The target was an SIS domain-containing protein: MKARDKFYSAIKGILDGISKDEGANLDKAARIMADAIEAGHLIYVFGTGGHSYICAEEMFYRTGGLVPVNSMLDAGVSLAFGAGRSTWIERLPGYSQRVIKSYGLGEGDVLIVGNAYGINSATIDAAVEGKRLGAKVIAITSPAFSRQIPKDHPARHPSGKNLFELEEVDVVLDNHMPLGDAVVEVEGLEGVKVGPSSTMANAFTINSLVVTVVEMLVERGVEPPVWVSSNMPGGDERNAKYLKKYGPVIKHLL

The starting nanobody, numbered sequentially along its chain, was: QVQLQESGGGLVQAGGSLRLSCAASGHTFSLRAMGWFRQAPGKEREFVGAIILSTGFTSYADSVKDRFTISRDNAKNTVYLEMNNLKPEDTAVYYCAASNSFLVDDDYLKRFDYWGQGTQVTVSS

In silico complex, binder last:
């Protein structure tokens, strides 16, 4: 079997697992988001590093995605502004508390915290601060990974806590990411796997959540605020109304 | 609970200026937006303008654009409406309003849940 076929099979298994097992938690998370959207509040998304940062990017400003999303696209934890530095910053206690505070989220809003591992300071501090400010908190993470990391690992928050167990987290969405993220063993490369899974697992979870929210809003008789393709007839006109309404309150939209 | 108190209304000649104030008290930390509405006798309450408290972004009804300015003083939990080049048609009771929502729909009345008691502005010709 070719390595690319092993990769496909592993990814398919992860997505099938999310689809099979996460329906109830997806529904719960979607109800929280739909309630907030209907009430005129915002969805905030925060993640760290490349694979976790994608949660914020994936929900933000795309065809078929939700409009009222104020993703926390912080430079300090972005690979684009320094990959090695982002690792140092995500381990710095207090950093993400200030990030969360600076976006102005509060009562009635929703915070989605995405982190494939669910153990570092940026992740734990974000969830705690979001709840303290009055938001509902949804976590996208891997409990299986978090449980396996020693309490004294230097990547951990000083508290030793796991994101999925925090009292502050209202819903956990398991991304089914396996320990170590990479899923393919290649003959001749001993002790190291390749082919990371977390980006596809997180993107699938995010969009499964988005489509569930849209379905719930339609069922409630609410017109879902959704971006359309600007490359299709009428797309610019439809999107322009949302750009006008949300541009003043979504930090990175304009 | 949020309480809103307007002040600064009165009588002014056409072409003149007036500044209204609205002080918010009570559970104010949850407020996202404040705005001004007005109602002339026999007419429906109409939107004048609003401010997003966190960003300072303002929006205005077309009829008052370029003549009216909304500002805020976060330290005093107060917003202001500066009205310039006043016209007789600006005569109305002016109401302060506040919302826990960042967003104001095209139906602004729906999104503002807290209201002041109003202050009279009369513009004489």
């Amino acid at each position: 079997m070719k390595a690319r076929d092993k990769f496909y099979s592993a990814i398919k298994g992860i997505l099938d697992g999310i689809s099979k097992d996460e329906g109830a938690n997806l529904d719960k998370a979607a109800r929280i988001m739909a309630d907030a959207i209907e009430a005129g509040h915002l969805i905030y998304v925060f993640g760290t590093g490349g694979h976790s940062y994608i949660c914020a990017e994936e929900m933000f400003y795309r065809t078929g995605g939700l409009v009222p999303v104020n993703s926390m696209l912080d430079a300090g934890v972005s690979l684009a502004f320094g990959a090695g530095r982002s690792t140092w910053i995500e381990r710095l206690p207090g950093y993400s508390q200030r990030v969360i505070k600076s976006y102005g989220l509060g009562e009635g809003d929703v915070l989605i915290v995405g982190n494939a591992y669910g153990i570092n300071s940026a992740t734990i501090d974000a969830a705690v601060e979001g709840k303290r400010l009055g938001a509902k908190v949804i976590a996208i993470t891997s409990p299986a990974f978090s449980r396996q990391i020693p309490k004294d690992h230097p990547a951990r928050h000083p508290s030793g806590k796991n994101l999925f167990e925090l009292e502050e987290v209202d819903v956990v969405l398991d991304n089914h990411m396996p320990l170590g993220d990479a899923v393919v063993e290649v003959e001749g490369l001993e002790g190291v796997k390749v082919g990371p899974s977390s980006t596809m697992a997180n993107a699938f979870t995010i969009n499964s959540l988005v489509v569930t929210v849209v379905e719930m809003l339609v069922e409630r008789g609410v017109e879902p605020p959704v971006w359309v393709s600007s490359n299709m007839p009428g797309g610019d006109e439809r999107n322009a109304k949302y750009l006008k309404k949300y541009g003043p309150v979504i930090k990175h939209l304009l | 609970q949020v309480q809103l108190q307007e002040s600064g209304g009165g009588l002014v000649q056409a072409g003149g200026s007036l500044r209204l104030s609205c002080a918010a008290s009570g559970h104010t930390f949850s407020l996202r937006a404040m705005g001004w509405f007005r109602q002339a006798p026999g007419k429906e309450r109409e939107f004048v303008g609003a401010i997003i408290l966190s960003t300072g972004f303002t929006s205005y009804a077309d009829s008052v654009k370029d003549r009216f300015t909304i500002s805020r003083d976060n330290a005093k939990n107060t917003v202001y409406l500066e009205m310039n080049n006043l016209k007789p048609e600006d005569t109305a009771v002016y109401y302060c309003a506040a919302s826990n929502s960042f967003l104001v729909d095209d139906d602004y009345l729906k999104r503002f849940d807290y209201w002041g008691q109003g202050t009279q502005v009369t513009v004489s010709s």

All structures and binding effects here were computed, and none was measured.

Step 1 put tyrosine in place of Phe57 (CDR2), arginine in place of Asn100 and leucine in place of Arg111 (both CDR3). Following these mutations, predicted binding was weaker. Neither design docked convincingly, so contacts offered no explanation, and the starting nanobody remained the reference.

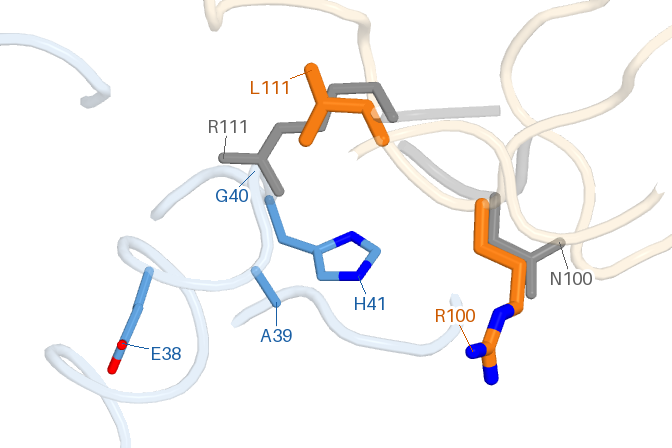
Binder Leu111 and Arg100 with target Glu38, Ala39, Gly40 and His41; in close-ups, old side chains are gray, new ones orange and target residues blue. Only one of the repeated predictions is pictured each time, with dashes for its possible hydrogen bonds; a bond that most other predictions lack is treated as absent in the text.

Step 2 tried tyrosine in place of Phe29 and threonine in place of Ser30 (both CDR1), with asparagine in place of Asp105 (CDR3). Relative to the reference, these made the predicted interaction weaker. Again there was no reliable pose to interpret, and they were dropped.

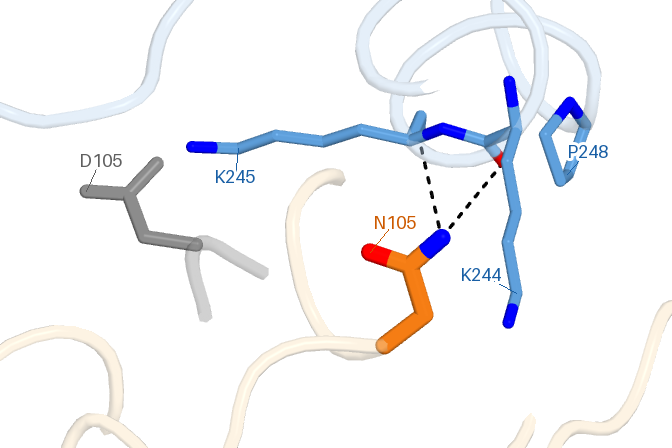
Asparagine in place of binder Asp105, with target Lys244, Lys245 and Pro248, the old binder overlaid on the new pose.

Step 3 introduced lysine in place of Ser54 and valine in place of Thr55 (both CDR2), plus arginine in place of Phe102 (CDR3). The modeled complex suggested tighter binding, and this became the reference.

A credible pose now emerged. Binder Arg102 packed against target Leu42 and Val249, hydrogen-bonded to Tyr44 and the Gly104 backbone, and formed a salt bridge with Asp109, while its own backbone bonded to that of Gly40. Arginine suits such a site, with a greasy stem and a charged, hydrogen-donating tip that phenylalanine lacks. Binder Lys54 made no lasting contact and Val55 only grazed target Pro248, so Arg102 was the likeliest contributor, though it was not tested alone.

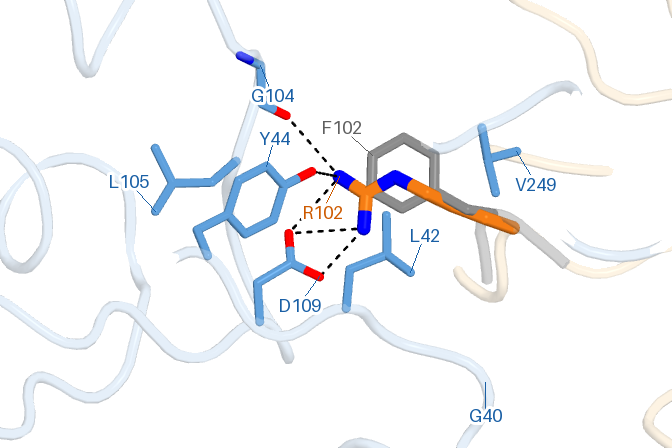
Arginine in place of binder Phe102, with target Gly40, Leu42, Tyr44, Gly104, Asp109 and Val249.

Step 4 used phenylalanine in place of Arg32 (CDR1) and serine in place of Leu103 (CDR3). Computationally, this binder bound far less favorably, with no dependable pose, and was discarded. Binder Arg32 had paired with target Asp109 and hydrogen-bonded to the target's Glu107 backbone, while Leu103 had rested against target Gly40, Lys245 and Tyr246. Losing either the charge or the hydrophobic bulk could have been responsible.

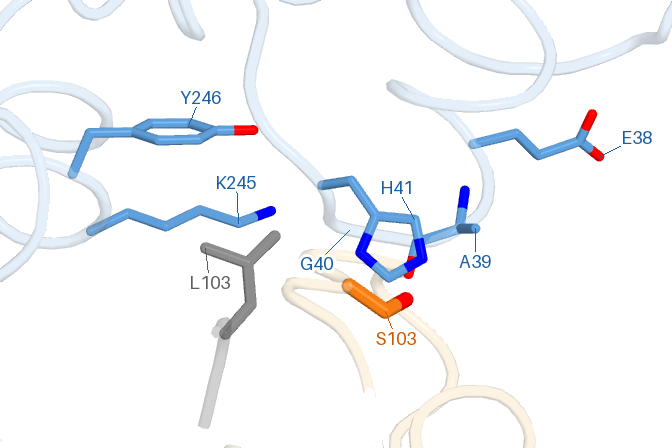
Serine in place of binder Leu103, overlaid on the earlier pose, with target Gly40, Lys245 and Tyr246.

Step 5 placed histidine at both Ser101 and Tyr108 in CDR3. With these mutations, affinity was expected to fall sharply, and the reference stood. Binder Ser101 had brushed target Ala39, Gly40 and His41, and Tyr108 had leaned on target Lys245. The variant did not dock reliably, perhaps because a ring at 101 crowded the target's loop.

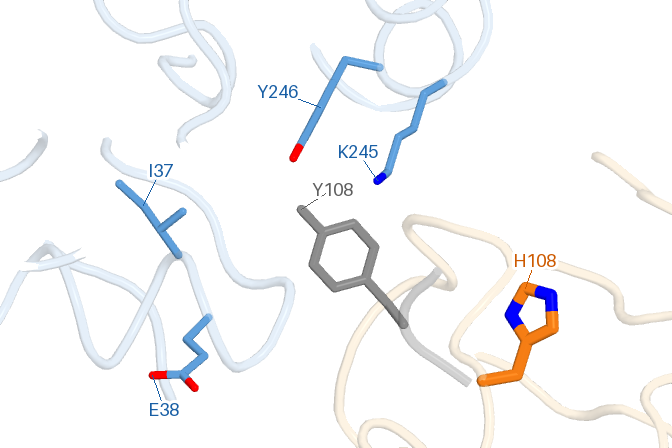
Histidine in place of binder Tyr108, overlaid on the earlier pose, with target Ile37, Glu38, Lys245 and Tyr246.

Step 6 combined glutamate in place of Asn100, histidine in place of Asp105 and phenylalanine in place of Tyr108. Following these mutations, predicted binding was much weaker, and none was kept. The pose became uncertain. Binder Asp105 had formed a salt bridge with target Lys245, where Tyr108 also packed. Asn100 had skimmed target His41 and Glu107, so an acid there may have been repelled.

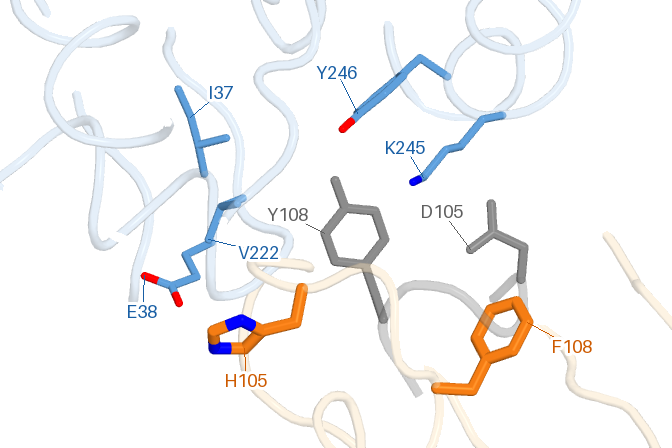
Binder Phe108 and His105, overlaid on the earlier pose, with target Glu38, Lys245 and Tyr246.

Step 7 tried leucine in place of Asn100 and phenylalanine in place of Arg102. Relative to the reference, the pair made the predicted interaction far weaker and was rejected. Phenylalanine could not reproduce arginine's bonds to target Tyr44, Gly104 and Asp109. Binder Lys54 and Val55 remained yet did not preserve a convincing pose, which supported a central role for Arg102, although Leu100 may also have hurt.

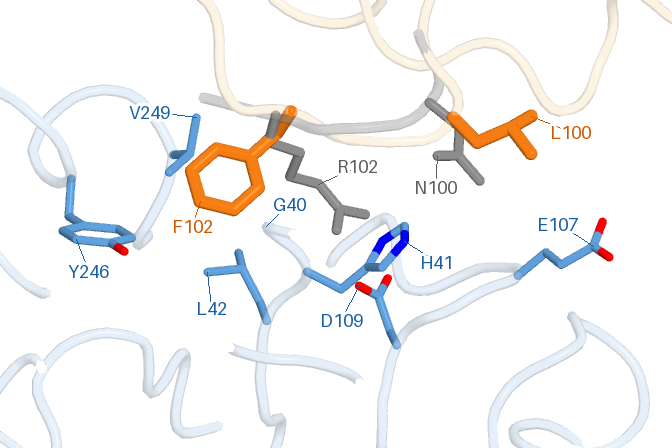
Binder Phe102 and Leu100 with target Gly40, His41, Leu42, Asp109 and Val249.

Step 8 put isoleucine in place of Phe57 and arginine in place of Tyr108. Modeling suggested much looser binding, without a settled pose, so the reference held. Binder Phe57 had packed on target Pro248, and prolines pair well with aromatic rings. Arg108 also brought positive charge to a position that had touched target Lys245. Either change was a plausible cause.

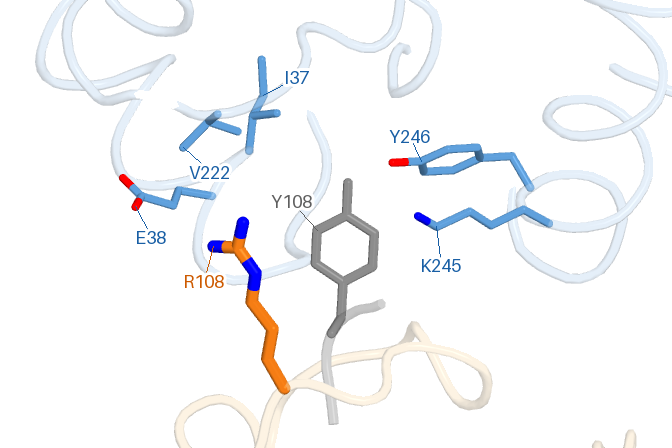
Arginine in place of binder Tyr108, overlaid on the earlier pose, with target Glu38, Lys245 and Tyr246.

Step 9 introduced glutamine in place of Asp105 and glutamate in place of Asp107, both in CDR3. Computationally, this binder bound more favorably, and it became the reference.

Both aspartates had formed salt bridges with target Lys245. Binder Gln105 now only grazed target Lys244 and Lys245, and binder Glu107 made no persistent contact. Instead, binder Asp106 paired with Lys245, and Ser101 gained a hydrogen bond to the target's Gly40 backbone. Binder Arg102 lost its backbone bond to Gly40, while Tyr108 and Arg111 stopped packing on target Lys245 and Glu38, respectively. The loop seemed to have resettled, though the contacts did not clearly explain the gain.

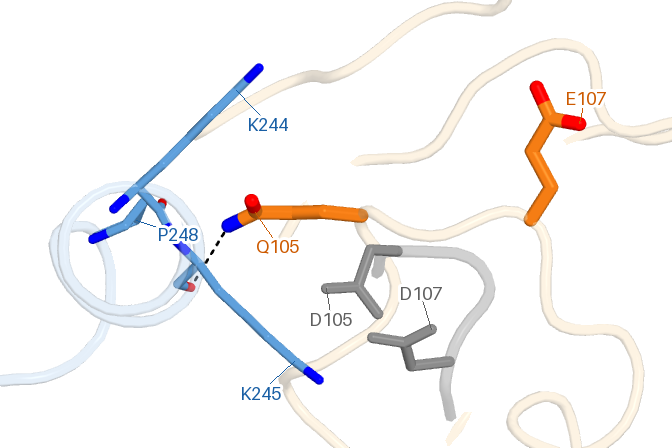
Binder Gln105 and Glu107 with target Lys244, Lys245 and Pro248.

Step 10 used tyrosine in place of Phe57 and leucine in place of Arg111. With this pair, affinity was expected to drop steeply, and it was not kept. Tyr57 still packed on target Pro248. Arg111 had hydrogen-bonded to the backbone of target Glu38 and Ala39, at the end of a helix, whereas leucine merely packed on Ala39.

Elsewhere, binder Ser101 switched its hydrogen bond from target Gly40 to Ala39, and Asn100 packed on target His41. Binder Arg102 traded its Gly104 bond for a backbone bond to Gly40, which Leu103 no longer packed against. Losing Arg111's grip may have shifted the loop.

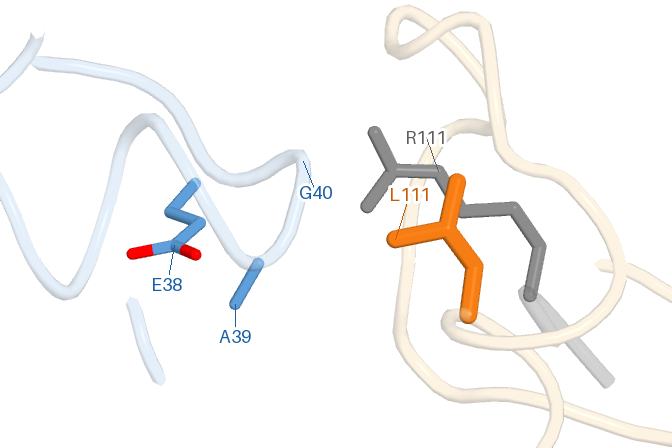
Leucine in place of binder Arg111, with target Glu38, Ala39 and Gly40.

Step 11 tried glycine in place of Ser101 and histidine in place of Tyr108. Following these mutations, predicted binding was far weaker, with no trustworthy pose, and both were dropped. Tyr108 no longer had a regular contact, whereas Ser101 had packed and hydrogen-bonded against target Gly40. Glycine, which has no hydroxyl and makes loops floppier, was the stronger suspect.

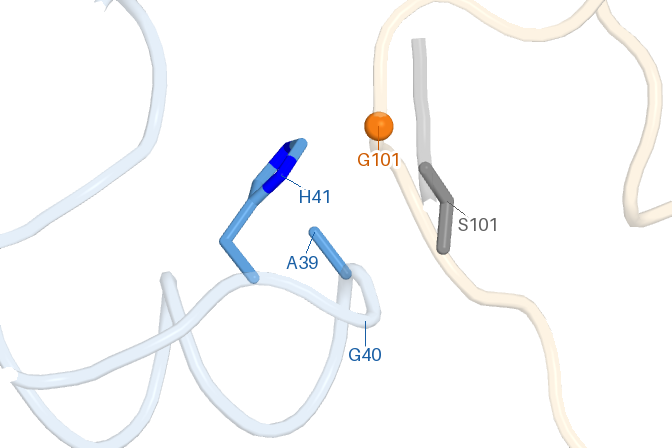
Glycine in place of binder Ser101, overlaid on the earlier pose, with target Ala39, Gly40 and His41.

Step 12 put aspartate back in place of both Gln105 and Glu107, with tyrosine in place of Arg111. Relative to the reference, this made the predicted interaction much weaker, and it was rejected. The variant was simply the step 3 design plus Tyr111, yet it no longer docked convincingly. That implicated position 111, where tyrosine presumably could not replace arginine's bonds to the target's Glu38 and Ala39 backbone.

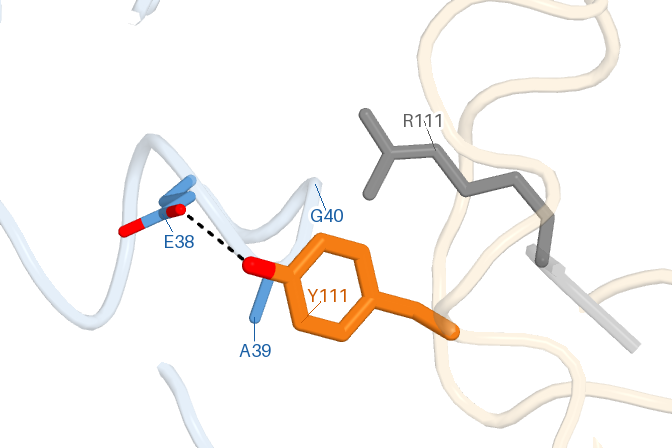
Tyrosine in place of binder Arg111, with target Glu38, Ala39 and Gly40.

Step 13 combined glycine in place of Ser101, serine in place of Arg102 and leucine in place of Arg111. Modeling suggested far looser binding and gave no reliable pose, leaving the reference unchanged. All three original residues had hydrogen-bonded to the target's backbone, and serine was probably too short to span target Leu42, Val249 and Asp109. Their separate effects could not be untangled.

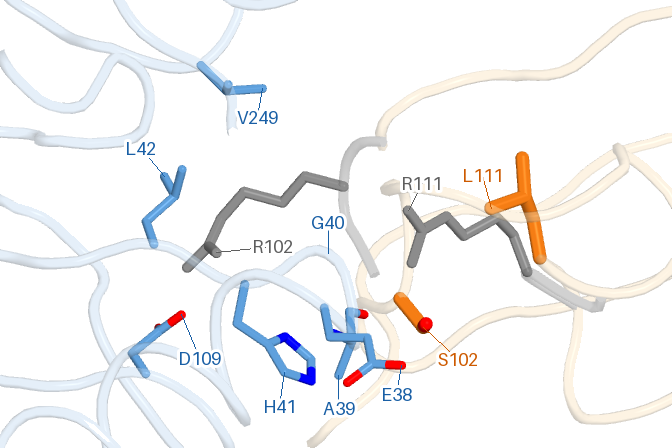
Binder Ser102 and Leu111, overlaid on the earlier pose, with target Glu38, Ala39, Leu42, Asp109 and Val249.

Step 14 paired tyrosine in place of Phe57 with histidine in place of Tyr108. Computationally, this binder bound more favorably and became the reference. Tyr57 kept the packing on target Pro248, and His108, like the tyrosine before it, made no lasting contact. Binder Gln105 gained a hydrogen bond to the target's Lys244 backbone, so the benefit may have been indirect. The result also pointed to Leu111 and Gly101 as the likely liabilities in steps 10 and 11.

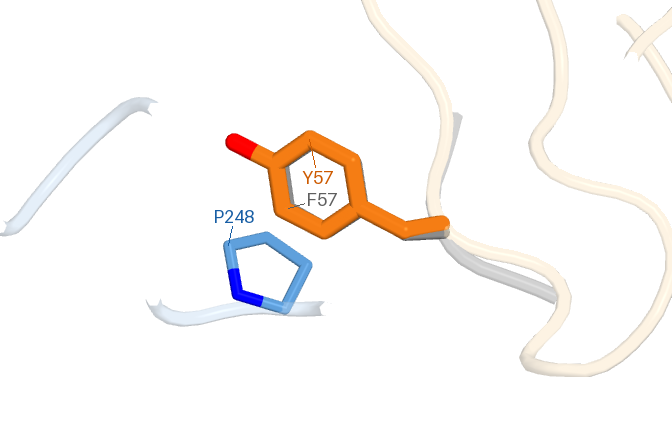
Tyrosine in place of binder Phe57, with target Pro248.

Step 15 introduced leucine in place of Ile52 (CDR2), lysine in place of Asn100 and leucine in place of Arg111. With these, affinity was expected to fall sharply, and none was retained. Ile52 had packed on target Val249, but leucine only brushed Pro248 and Val249. Position 100 still skimmed target His41. Leu111 removed a like charge near target Lys245 but also lost the hydrogen bond to the Glu38 backbone, apparently a poor trade.

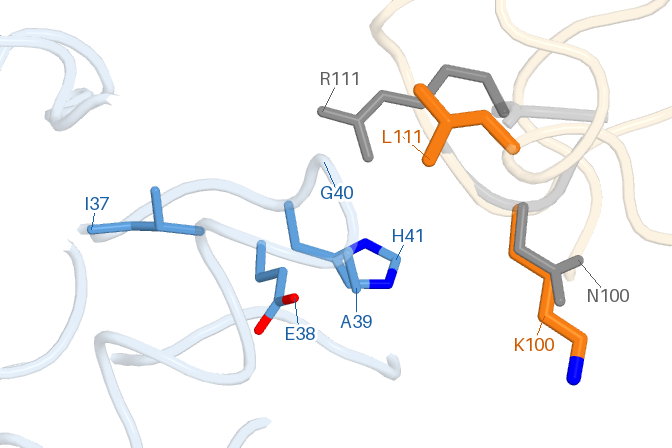
Binder Leu111 and Lys100 with target Ile37, Glu38, Ala39, Gly40 and His41.

Step 16 used just lysine in place of Asn100 and leucine in place of Arg111. Following these mutations, predicted binding was again much weaker, and the reference stood, so Leu52 was not needed for a large loss. Lys100 still only grazed target His41, Leu111 lightly touched target Glu38, Ala39 and Gly40, and binder Gln105 lost its bond to target Lys244. Removing Arg111 was the recurring suspect, though Lys100 was not cleared.

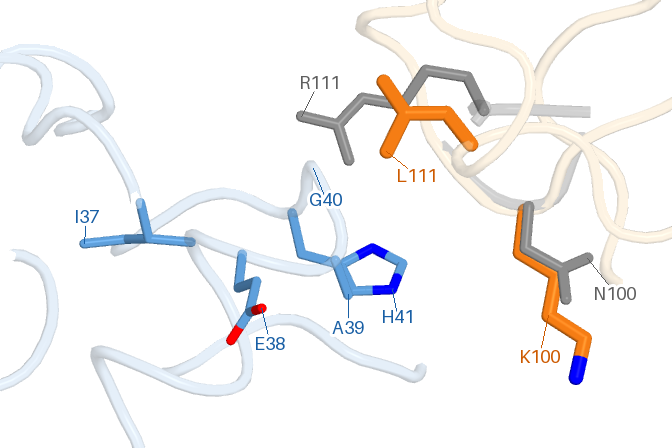
Binder Leu111 and Lys100, shown with target Ile37, Glu38, Ala39, Gly40 and His41.

The best design came from step 14 and carried Lys54, Val55, Tyr57, Arg102, Gln105, Glu107 and His108. Its predicted binding was far better than the starting nanobody's, with moderate confidence in the interface.

Its sequence was: QVQLQESGGGLVQAGGSLRLSCAASGHTFSLRAMGWFRQAPGKEREFVGAIILKVGYTSYADSVKDRFTISRDNAKNTVYLEMNNLKPEDTAVYYCAASNSRLVQDEHLKRFDYWGQGTQVTVSS

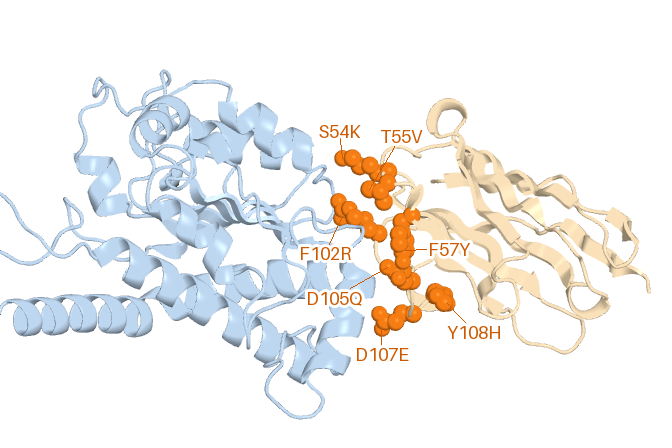
The final complex, with the target pale blue, the binder pale orange and side chains differing from the start as orange spheres.

The predictions favored arginines at binder positions 32 and 102 facing target Asp109, with Arg102 also packing on Leu42 and Val249. They favored hydrogen-bond donors toward the target's backbone: Arg111 at Glu38, a small Ser101 at Gly40, and Gln105 at Lys244 and Lys245. Target Lys245 suited an acidic partner, finally binder Asp106. Packing came from binder Leu103 against target Gly40, Lys245 and Tyr246, Ile52 against Val249, and an aromatic residue at 57 against Pro248.

Most of these preferences were inferred from grouped mutations. With that caveat, the predictions argued against replacing the arginines with hydrophobic or short side chains, putting glycine or histidine at 101, shrinking Leu103, or placing a charged or greasy residue at 100.